A tryptophan, set in a helix rich in arginines, was the most distinctive residue of this binding site. The target was a YdcF family protein from Actinomadura decatromicini, possibly a single domain of it, and the binder was a 64-residue minibinder. All structures and effects described here were computed, and none was confirmed by experiment.

Target sequence: MGSRVRASSIGTNQVPQVEIAAERYRRGLAPLIIATGGVNRHNQIIEGRVFRDLLVERGVPAGVIRVEDQSANTWENVERALPFLREALAAGLAVTAVTKWYHRRAVHVLKTVAPEIGPFHAIGWDPVYSGEVITRHNWPDVPAARRRVVREWDEVTRRVGDGSFATAERSGGVWR

Starting binder: MKNAVIFIAYDDDDDESEEEFKKFLKRLLKRYKGKGINEKELYEELIILLTRKDFDDLSEEDFE

The predicted pose of the binder on its target:
Amino acid sequence: MGSRVRASSIGTNQVPQVEIAAERYRRGLAPLIIATGGVNRHNQIIEGRVFRDLLVERGVPAGVIRVEDQSANTWENVERALPFLREALAAGLAVTAVTKWYHRRAVHVLKTVAPEIGPFHAIGWDPVYSGEVITRHNWPDVPAARRRVVREWDEVTRRVGDGSFATAERSGGVWR
Amino acid sequence: MKNAVIFIAYDDDDDESEEEFKKFLKRLLKRYKGKGINEKELYEELIILLTRKDFDDLSEEDFE
Repeated sequence: MGSRVRASSIGTNQVPQVEIAAERYRRGLAPLIIATGGVNRHNQIIEGRVFRDLLVERGVPAGVIRVEDQSANTWENVERALPFLREALAAGLAVTAVTKWYHRRAVHVLKTVAPEIGPFHAIGWDPVYSGEVITRHNWPDVPAARRRVVREWDEVTRRVGDGSFATAERSGGVWR
Repeated sequence: MKNAVIFIAYDDDDDESEEEFKKFLKRLLKRYKGKGINEKELYEELIILLTRKDFDDLSEEDFE
């Protein structure tokens, strides 16, 4: 079905994060890429491995890609990537997270689980739900999008409020 | 500025029905009822928060 896309429920048929990382590599801005994600329970695809293969297909050498393929959630994405994040720091690299534009949890979890990385950047991309590219302007009109946006805001608000997530604020172009 | 890029995935794919979400939204609004926020006001606050340019800095990929 070429006209219908269910990116979040069926896995990797749209991969803006791969396009962003590959472009940054080509520009000399991303000498290390950490592809994360274990088994997607909806399609049984191991997301980190698929992201690696898609990056290689787009000209990124395998030697600059680190694969984390055991995580089942956002917290584990970061926790299981700690050795790779430490490798980045030892190489003098700052960190850029790439995630859906509304996925605020990504920023808070990164700071909470890996505070040693210091200030970091984040690049958001627009997901597709119900055949629509979801932006900051149209999310209330698409039921699948508004559920996700409202749930994400509530989760972060609760977790910061109960102390399980660190606060995170953007200042001077970076998150801290 | 050279960075390591890390992908961070959203982990709660949509298994939720619209009916379940409406129940959740009612619970959310009860949490804020002492603040005078109804459903329309909550969405308006969320729209304002999530369209602020502070969040748009996630797209500044050429920083340095």

The binder's strand, residues 3 to 7, paired with target strands around L32 and T96. An acidic loop followed, then two helices that faced target W139 and the helix holding that tryptophan, W153, and finally a tail. Each trial made substitutions in the best binder so far, called the parent.

In trial 1, carrying I6F, D14E, R31E and E60V, the binder was predicted to be essentially unchanged in binding. In the strand, F6 kept the backbone hydrogen bonds of I6 and reached target V78, A81 and L110, while leaving A97. Binder E14 lost the salt bridges to target R147 and R148, and E31 paired with target R158 instead of D154. Gains and losses may have cancelled.

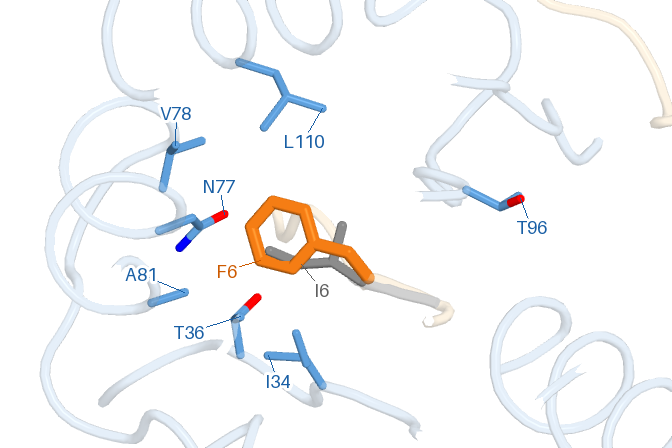
I6F among target I34, V78, A81 and L110, with the old side chain gray, the new one orange and target residues blue. These views use one predicted model apiece and draw its polar contacts as dashes; the text goes by what most predictions agree on, which may be fewer bonds.

Trial 2 introduced E16M, E18M, F21N and D54N, and predicted affinity decreased relative to the parent. The methionines gave up salt bridges to target R146, R147 and R151. In the first helix, binder F21 had covered target R146, R147 and V150, whereas N21 met only R147. Both charge pairing and nonpolar cover had probably been useful here.

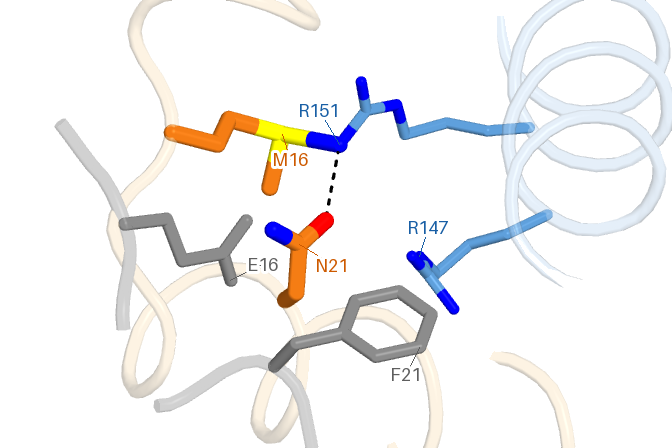
F21N and E16M near target R147 and R151, with the old binder overlaid on the new pose.

In trial 3, the binder bearing F24E and L28Y underperformed the parent in the prediction. Binder F24 had rested against target V150, R151 and D154, and L28 against W153. The variant could not be placed reliably, so its contacts offered no explanation.

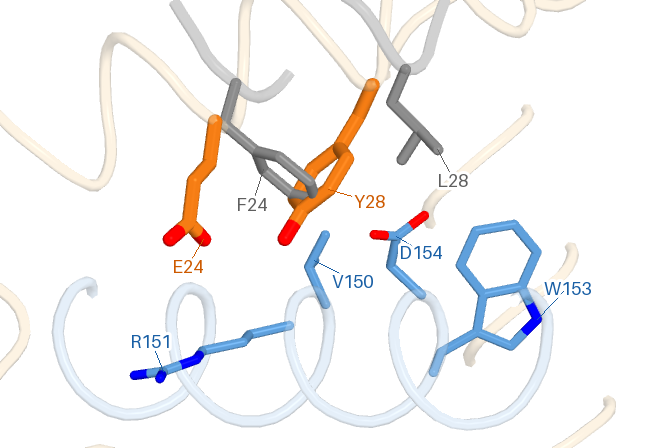
L28Y and F24E with target V150, R151, W153 and D154.

With F21Y, L50Q, L58I and D62Y in trial 4, modelled binding was impaired. Binder Y21 lost target R146, and the polar Q50 no longer met W139. In the tail, I58 exchanged target W101, A122, G124 and W175 for R104 alone, while Y62 lost a salt bridge to target R27. Reduced contact with the tryptophans was one plausible cause.

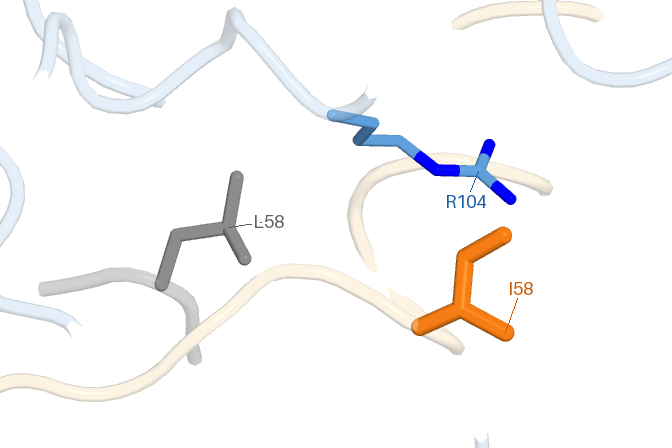
L58I beside target R104, with the old binder overlaid on the new pose.

Trial 5 combined Y10A, D15N, F21I and F63L, and computed affinity fell. The binder shifted its pose. Its Y10 had lain against target K100, Y102, H103 and R148, but the small A10 sat by T36, E47 and F51. Binder N15 lost the salt bridge to target R41, I21 only grazed R147, and L63 gained neighbours. The movement made individual effects hard to separate.

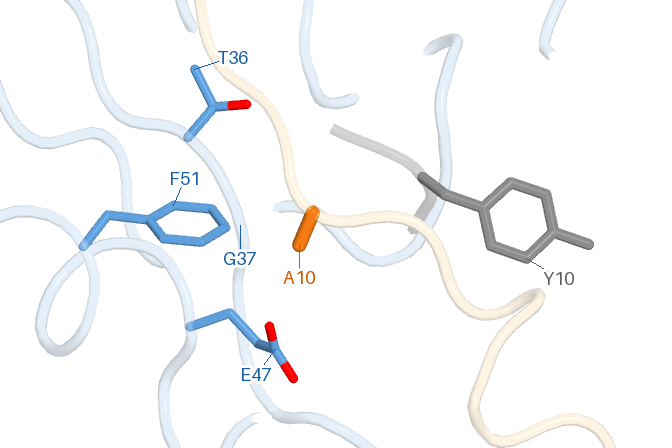
Y10A near target T36, E47 and F51, with the old binder overlaid on the new pose.

The binder of trial 6, bearing N3F, F55W, D57P and L58E, was predicted to perform like the parent. Its F3 kept the backbone bond to target L29 and reached H121, but lost the side-chain bond to T96. In the tail, W55 extended to target W153 and P57 met W101, perhaps offsetting the nonpolar contacts that E58 surrendered.

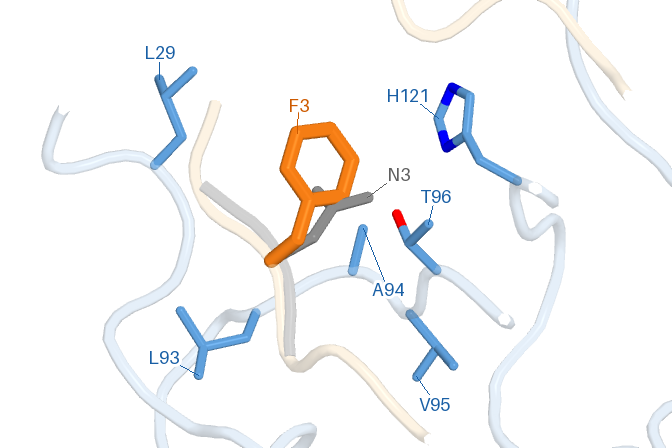
N3F beside target L29, A94, T96 and H121.

Carrying I8R and Y43F in trial 7, the binder was weakened in predicted binding. Its I8 had nestled among target A97, A106 and L110, with backbone bonds to V98 and T99. R8 abandoned these and hydrogen-bonded to target T74 and N77, while binder F43 lost target V150. A charged side chain probably suited the nonpolar pocket poorly, although the substitutions were not tested separately.

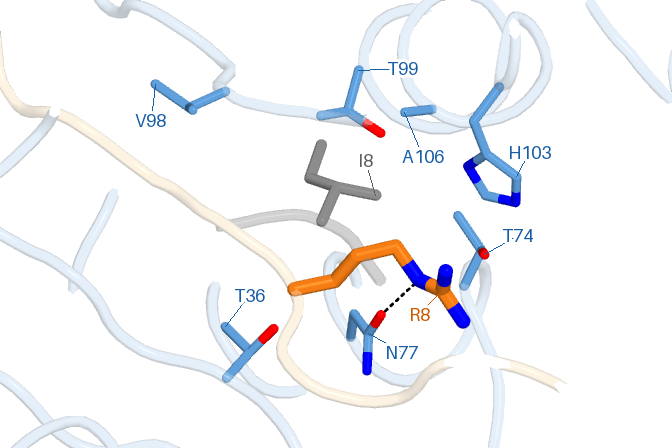
I8R with target T74, N77, V98 and A106.

Trial 8 brought N3Y, V5F, Y10R and I47V, and expected affinity roughly matched the parent's. Binder Y3 behaved much as F3 had, and F5 added target A21, R24 and I123 without breaking the strand pairing. R10 left the tyrosine's site and formed a salt bridge with target E47, while binder V47 retained target W139 and P140. The loop seemed able to find alternative partners.

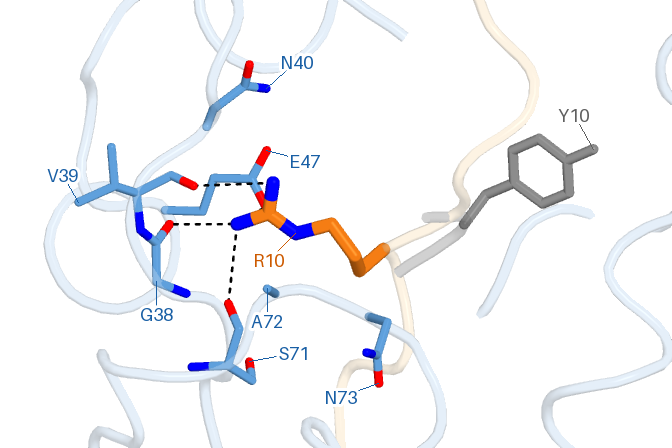
Y10R near target G38, V39, E47 and N73.

In trial 9, the binder bearing A4L, D11N, D54E and F63W performed about as well as the parent in the model. Its L4 kept the strand's backbone bonds and reached further nonpolar residues, including target I34, L85 and L93. Binder N11 lost the aspartate's bonds to target T74 and R105, E54 remained peripheral, and W63 added target R24. The extra contacts brought no net benefit.

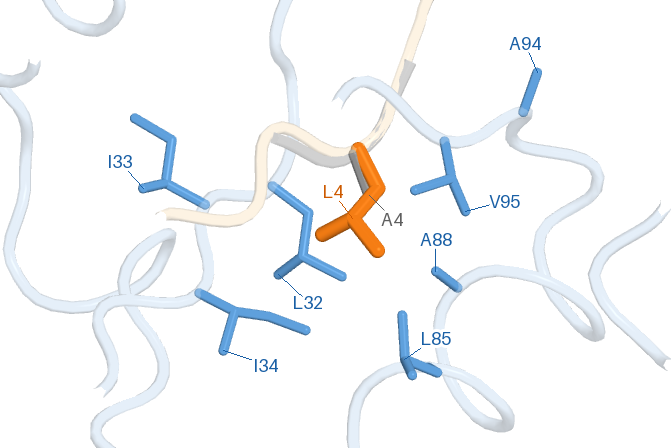
A4L among target L32, I34, L85 and V95.

With L28S and L46Y in trial 10, predicted binding was impaired. Both binder leucines had touched target W153. S28 made no lasting contact, and Y46, in the second helix, kept target V150 and W153 but lost W139. This suggested that the patch preferred nonpolar side chains of about leucine's size.

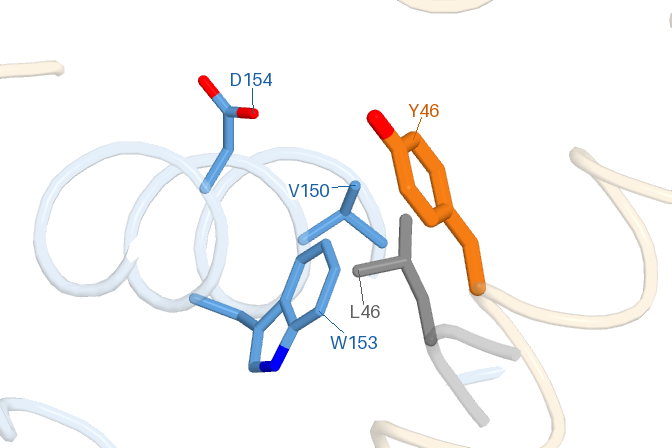
L46Y by target V150, W153 and D154, with the old binder overlaid on the new pose.

Trial 11 introduced V5I, E18M, L28V and Y43E, and modelled affinity decreased. Binder I5 gained contacts along the strand, but M18 again lost the salt bridges to target R146 and R147, and the shorter V28 missed W153. Binder E43 paired with target R146 but gave up V150. The losses on the helices apparently outweighed the gains.

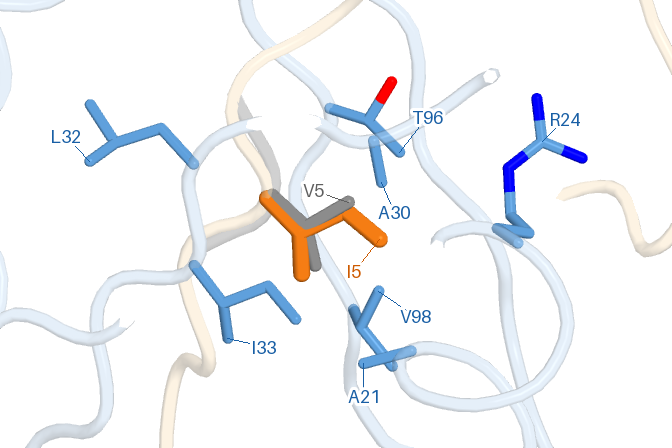
V5I among target A21, R24, I33 and V98.

In trial 12, the binder bearing E18K and L25F was predicted to underperform the parent. Its F25 made firmer contact with target V150, but K18 had no steady partner where glutamate had bridged R146 and R147. Like both variants with methionine there, this pointed to a preference for negative charge beside these arginines.

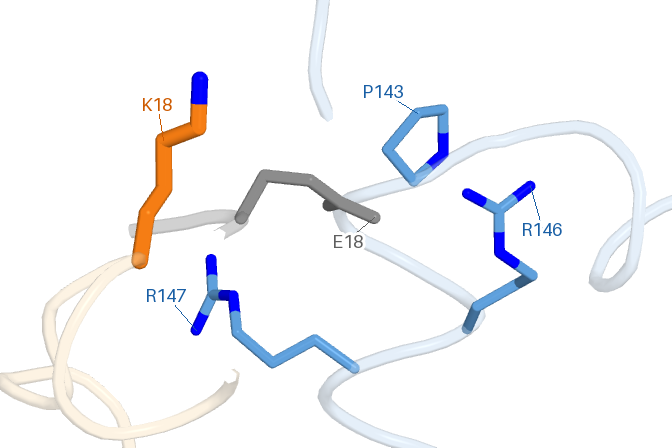
E18K near target P143, R146 and R147.

Carrying L28M and L50I in trial 13, the binder was about unchanged in computed binding. Its M28 moved from target W153 to V150 and D154, while I50 kept W139 and added W101. Direct contact between binder position 28 and target W153 thus appeared dispensable when a long nonpolar side chain stayed against that helix.

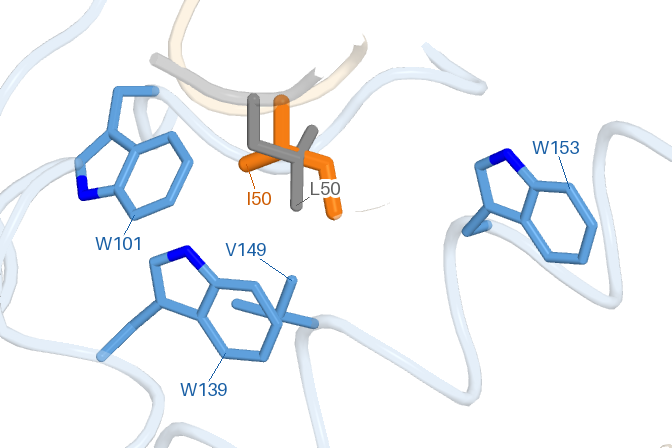
L50I among target W101, W139, V149 and W153.

Trial 14 combined D11E, F24D, L46M and F55V, and predicted affinity dropped. Binder E11 switched from target T74 and R105 to K100. D24 formed a salt bridge with target R151 but lost the ring's cover of V150, M46 lost target W139, and V55 only brushed R104. New charge pairs apparently did not repay the lost packing.

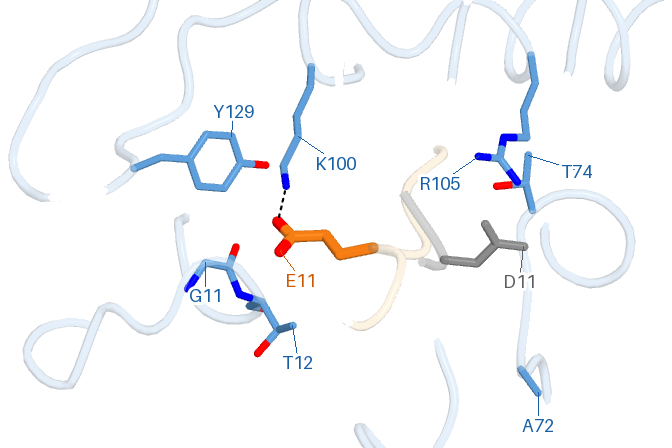
D11E near target T74, K100 and R105.

In trial 15, the binder bearing T51N and D57A was predicted to outperform the parent by a wide margin, and it became the new parent. At the end of the second helix, T51 had leaned on target R136, whereas N51 hydrogen-bonded to H137. Binder position 57 had only marginal contact before and after. The new bond or the removal of a charge may have helped, but these small changes did not explain so large a gain.

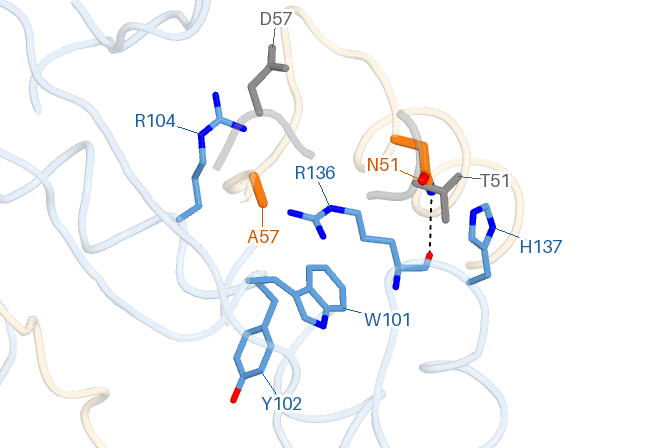
D57A and T51N near target W101, R136 and H137, with the old binder overlaid on the new pose.

With D12E and L50I in trial 16, modelled binding was impaired relative to this new parent. Binder D12 had paired with target R148, and the longer E12 turned to T74 and R105. I50 settled against target W139 and W153, but its neighbour N51 lost the bond to H137. L50I had been tolerated in trial 13, so either D12E or the altered background may have been responsible.

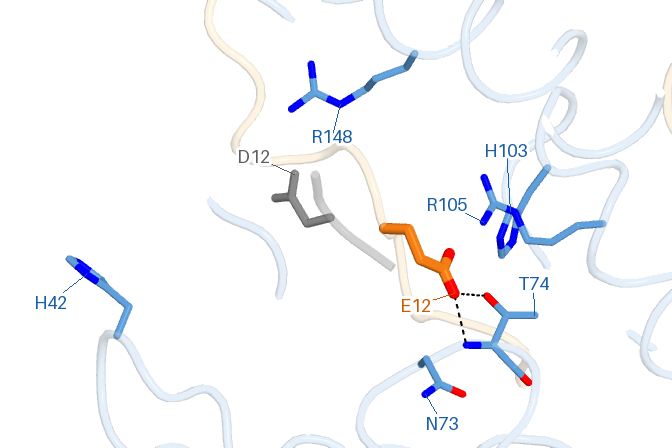
D12E near target T74, R105 and R148.

Trial 17 introduced N3A, A9D, D13F and F24Y; predicted affinity increased, and all were carried forward in the next parent. Binder A3 lost the side-chain bond to target T96 but kept the backbone bond to L29, and D9 added hydrogen bonds to target Q17 and K100. Binder D13 had been nearly free, whereas F13 lay against target R105, R151 and E152. Y24 kept a ring against target R151 and added a hydrogen bond to D154. Aromatic rings stack well on arginines, which may have helped, but no substitution could be credited alone.

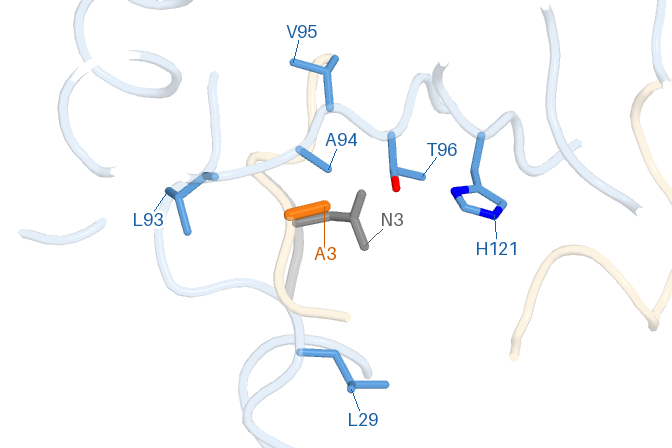
N3A beside target L29, A94, V95 and T96.

In trial 18, the binder bearing A4I, D12Y, Y43F and E61Q fell short of the parent in the prediction. Its I4 lost the backbone bonds to target A94 and T96, which leucine had preserved, perhaps because branching near the backbone crowded the strand. In the parent, binder D12 had bonded to target T74 and R105, and Y12 lost those bonds. Binder F43 lost target P140, while position 61 stayed out of contact.

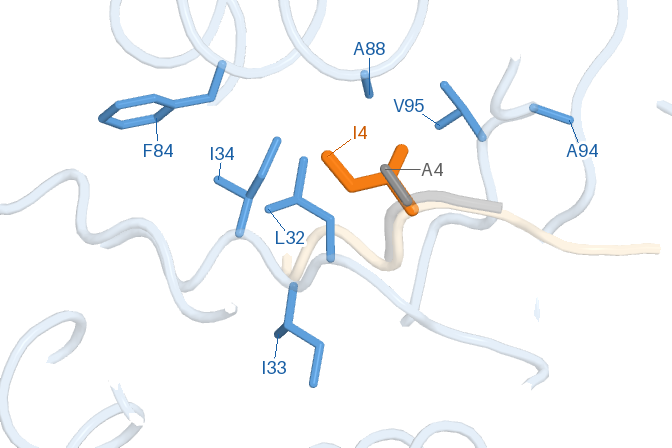
A4I among target L32, I34, A94 and V95.

Carrying D15N and D62N in trial 19, the binder was essentially unchanged in predicted binding, and the parent was kept. Its N15 gave up bonds to target R41 and H42, and N62 lost a salt bridge to target R170. These charge pairs seemed to contribute little, or were offset by small gains elsewhere.

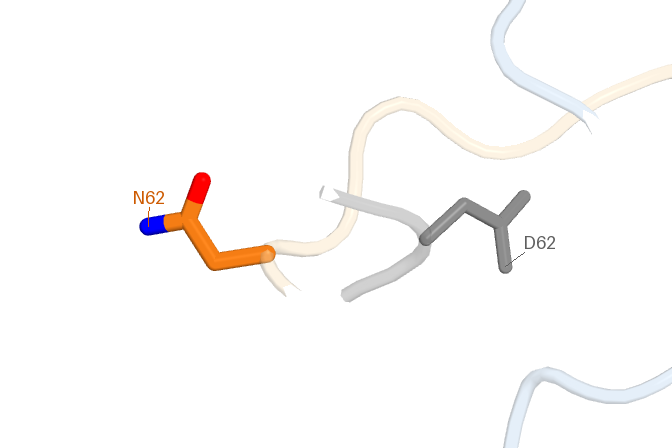
D62N, with the old binder overlaid on the new pose and no target residue close enough to be drawn.

The best design was that of trial 17, which carried N3A, A9D, D13F, F24Y, T51N and D57A. It was predicted to bind far better than the starting binder, with a confidently modelled interface.

Final binder: MKAAVIFIDYDDFDDESEEEFKKYLKRLLKRYKGKGINEKELYEELIILLNRKDFDALSEEDFE

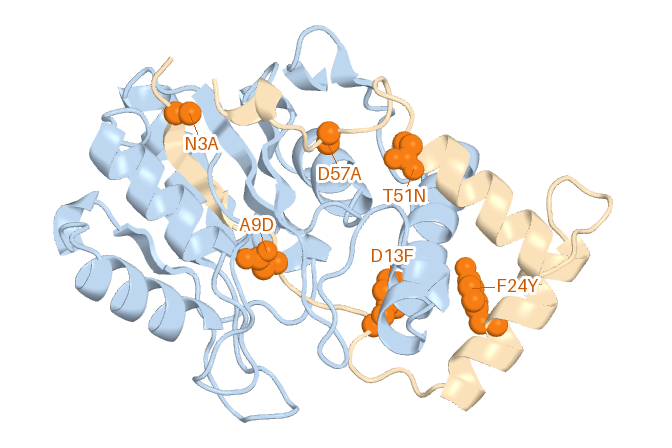
The whole final complex, with the target pale blue, the binder pale orange and side chains that differ from the start as orange spheres.

Since substitutions always came in groups, preferences at single positions remained inferences. The predictions favored an intact binder strand paired with target L32, I34, A94, T96 and V98, with nonpolar side chains at binder positions 4 to 8. Extra bulk there was sometimes tolerated but brought no evident gain. In the binder's loop, they favored aspartate at 9 and 12 and an aromatic ring at 13. Binder E16 and E18 suited the arginine-rich surface, although E18 made no steady contact in the final model.

Against target W139 and the helix from R146 to D154, the predictions favored binder F21, an aromatic at 24, a long nonpolar residue at 28, Y43, L46 and a nonpolar residue at 50, followed by N51 and A57 together. They disfavored variants that put arginine at binder position 8, isoleucine at 4 or lysine at 18, and those that traded the helices' large nonpolar side chains for small or charged ones, even when a new salt bridge formed.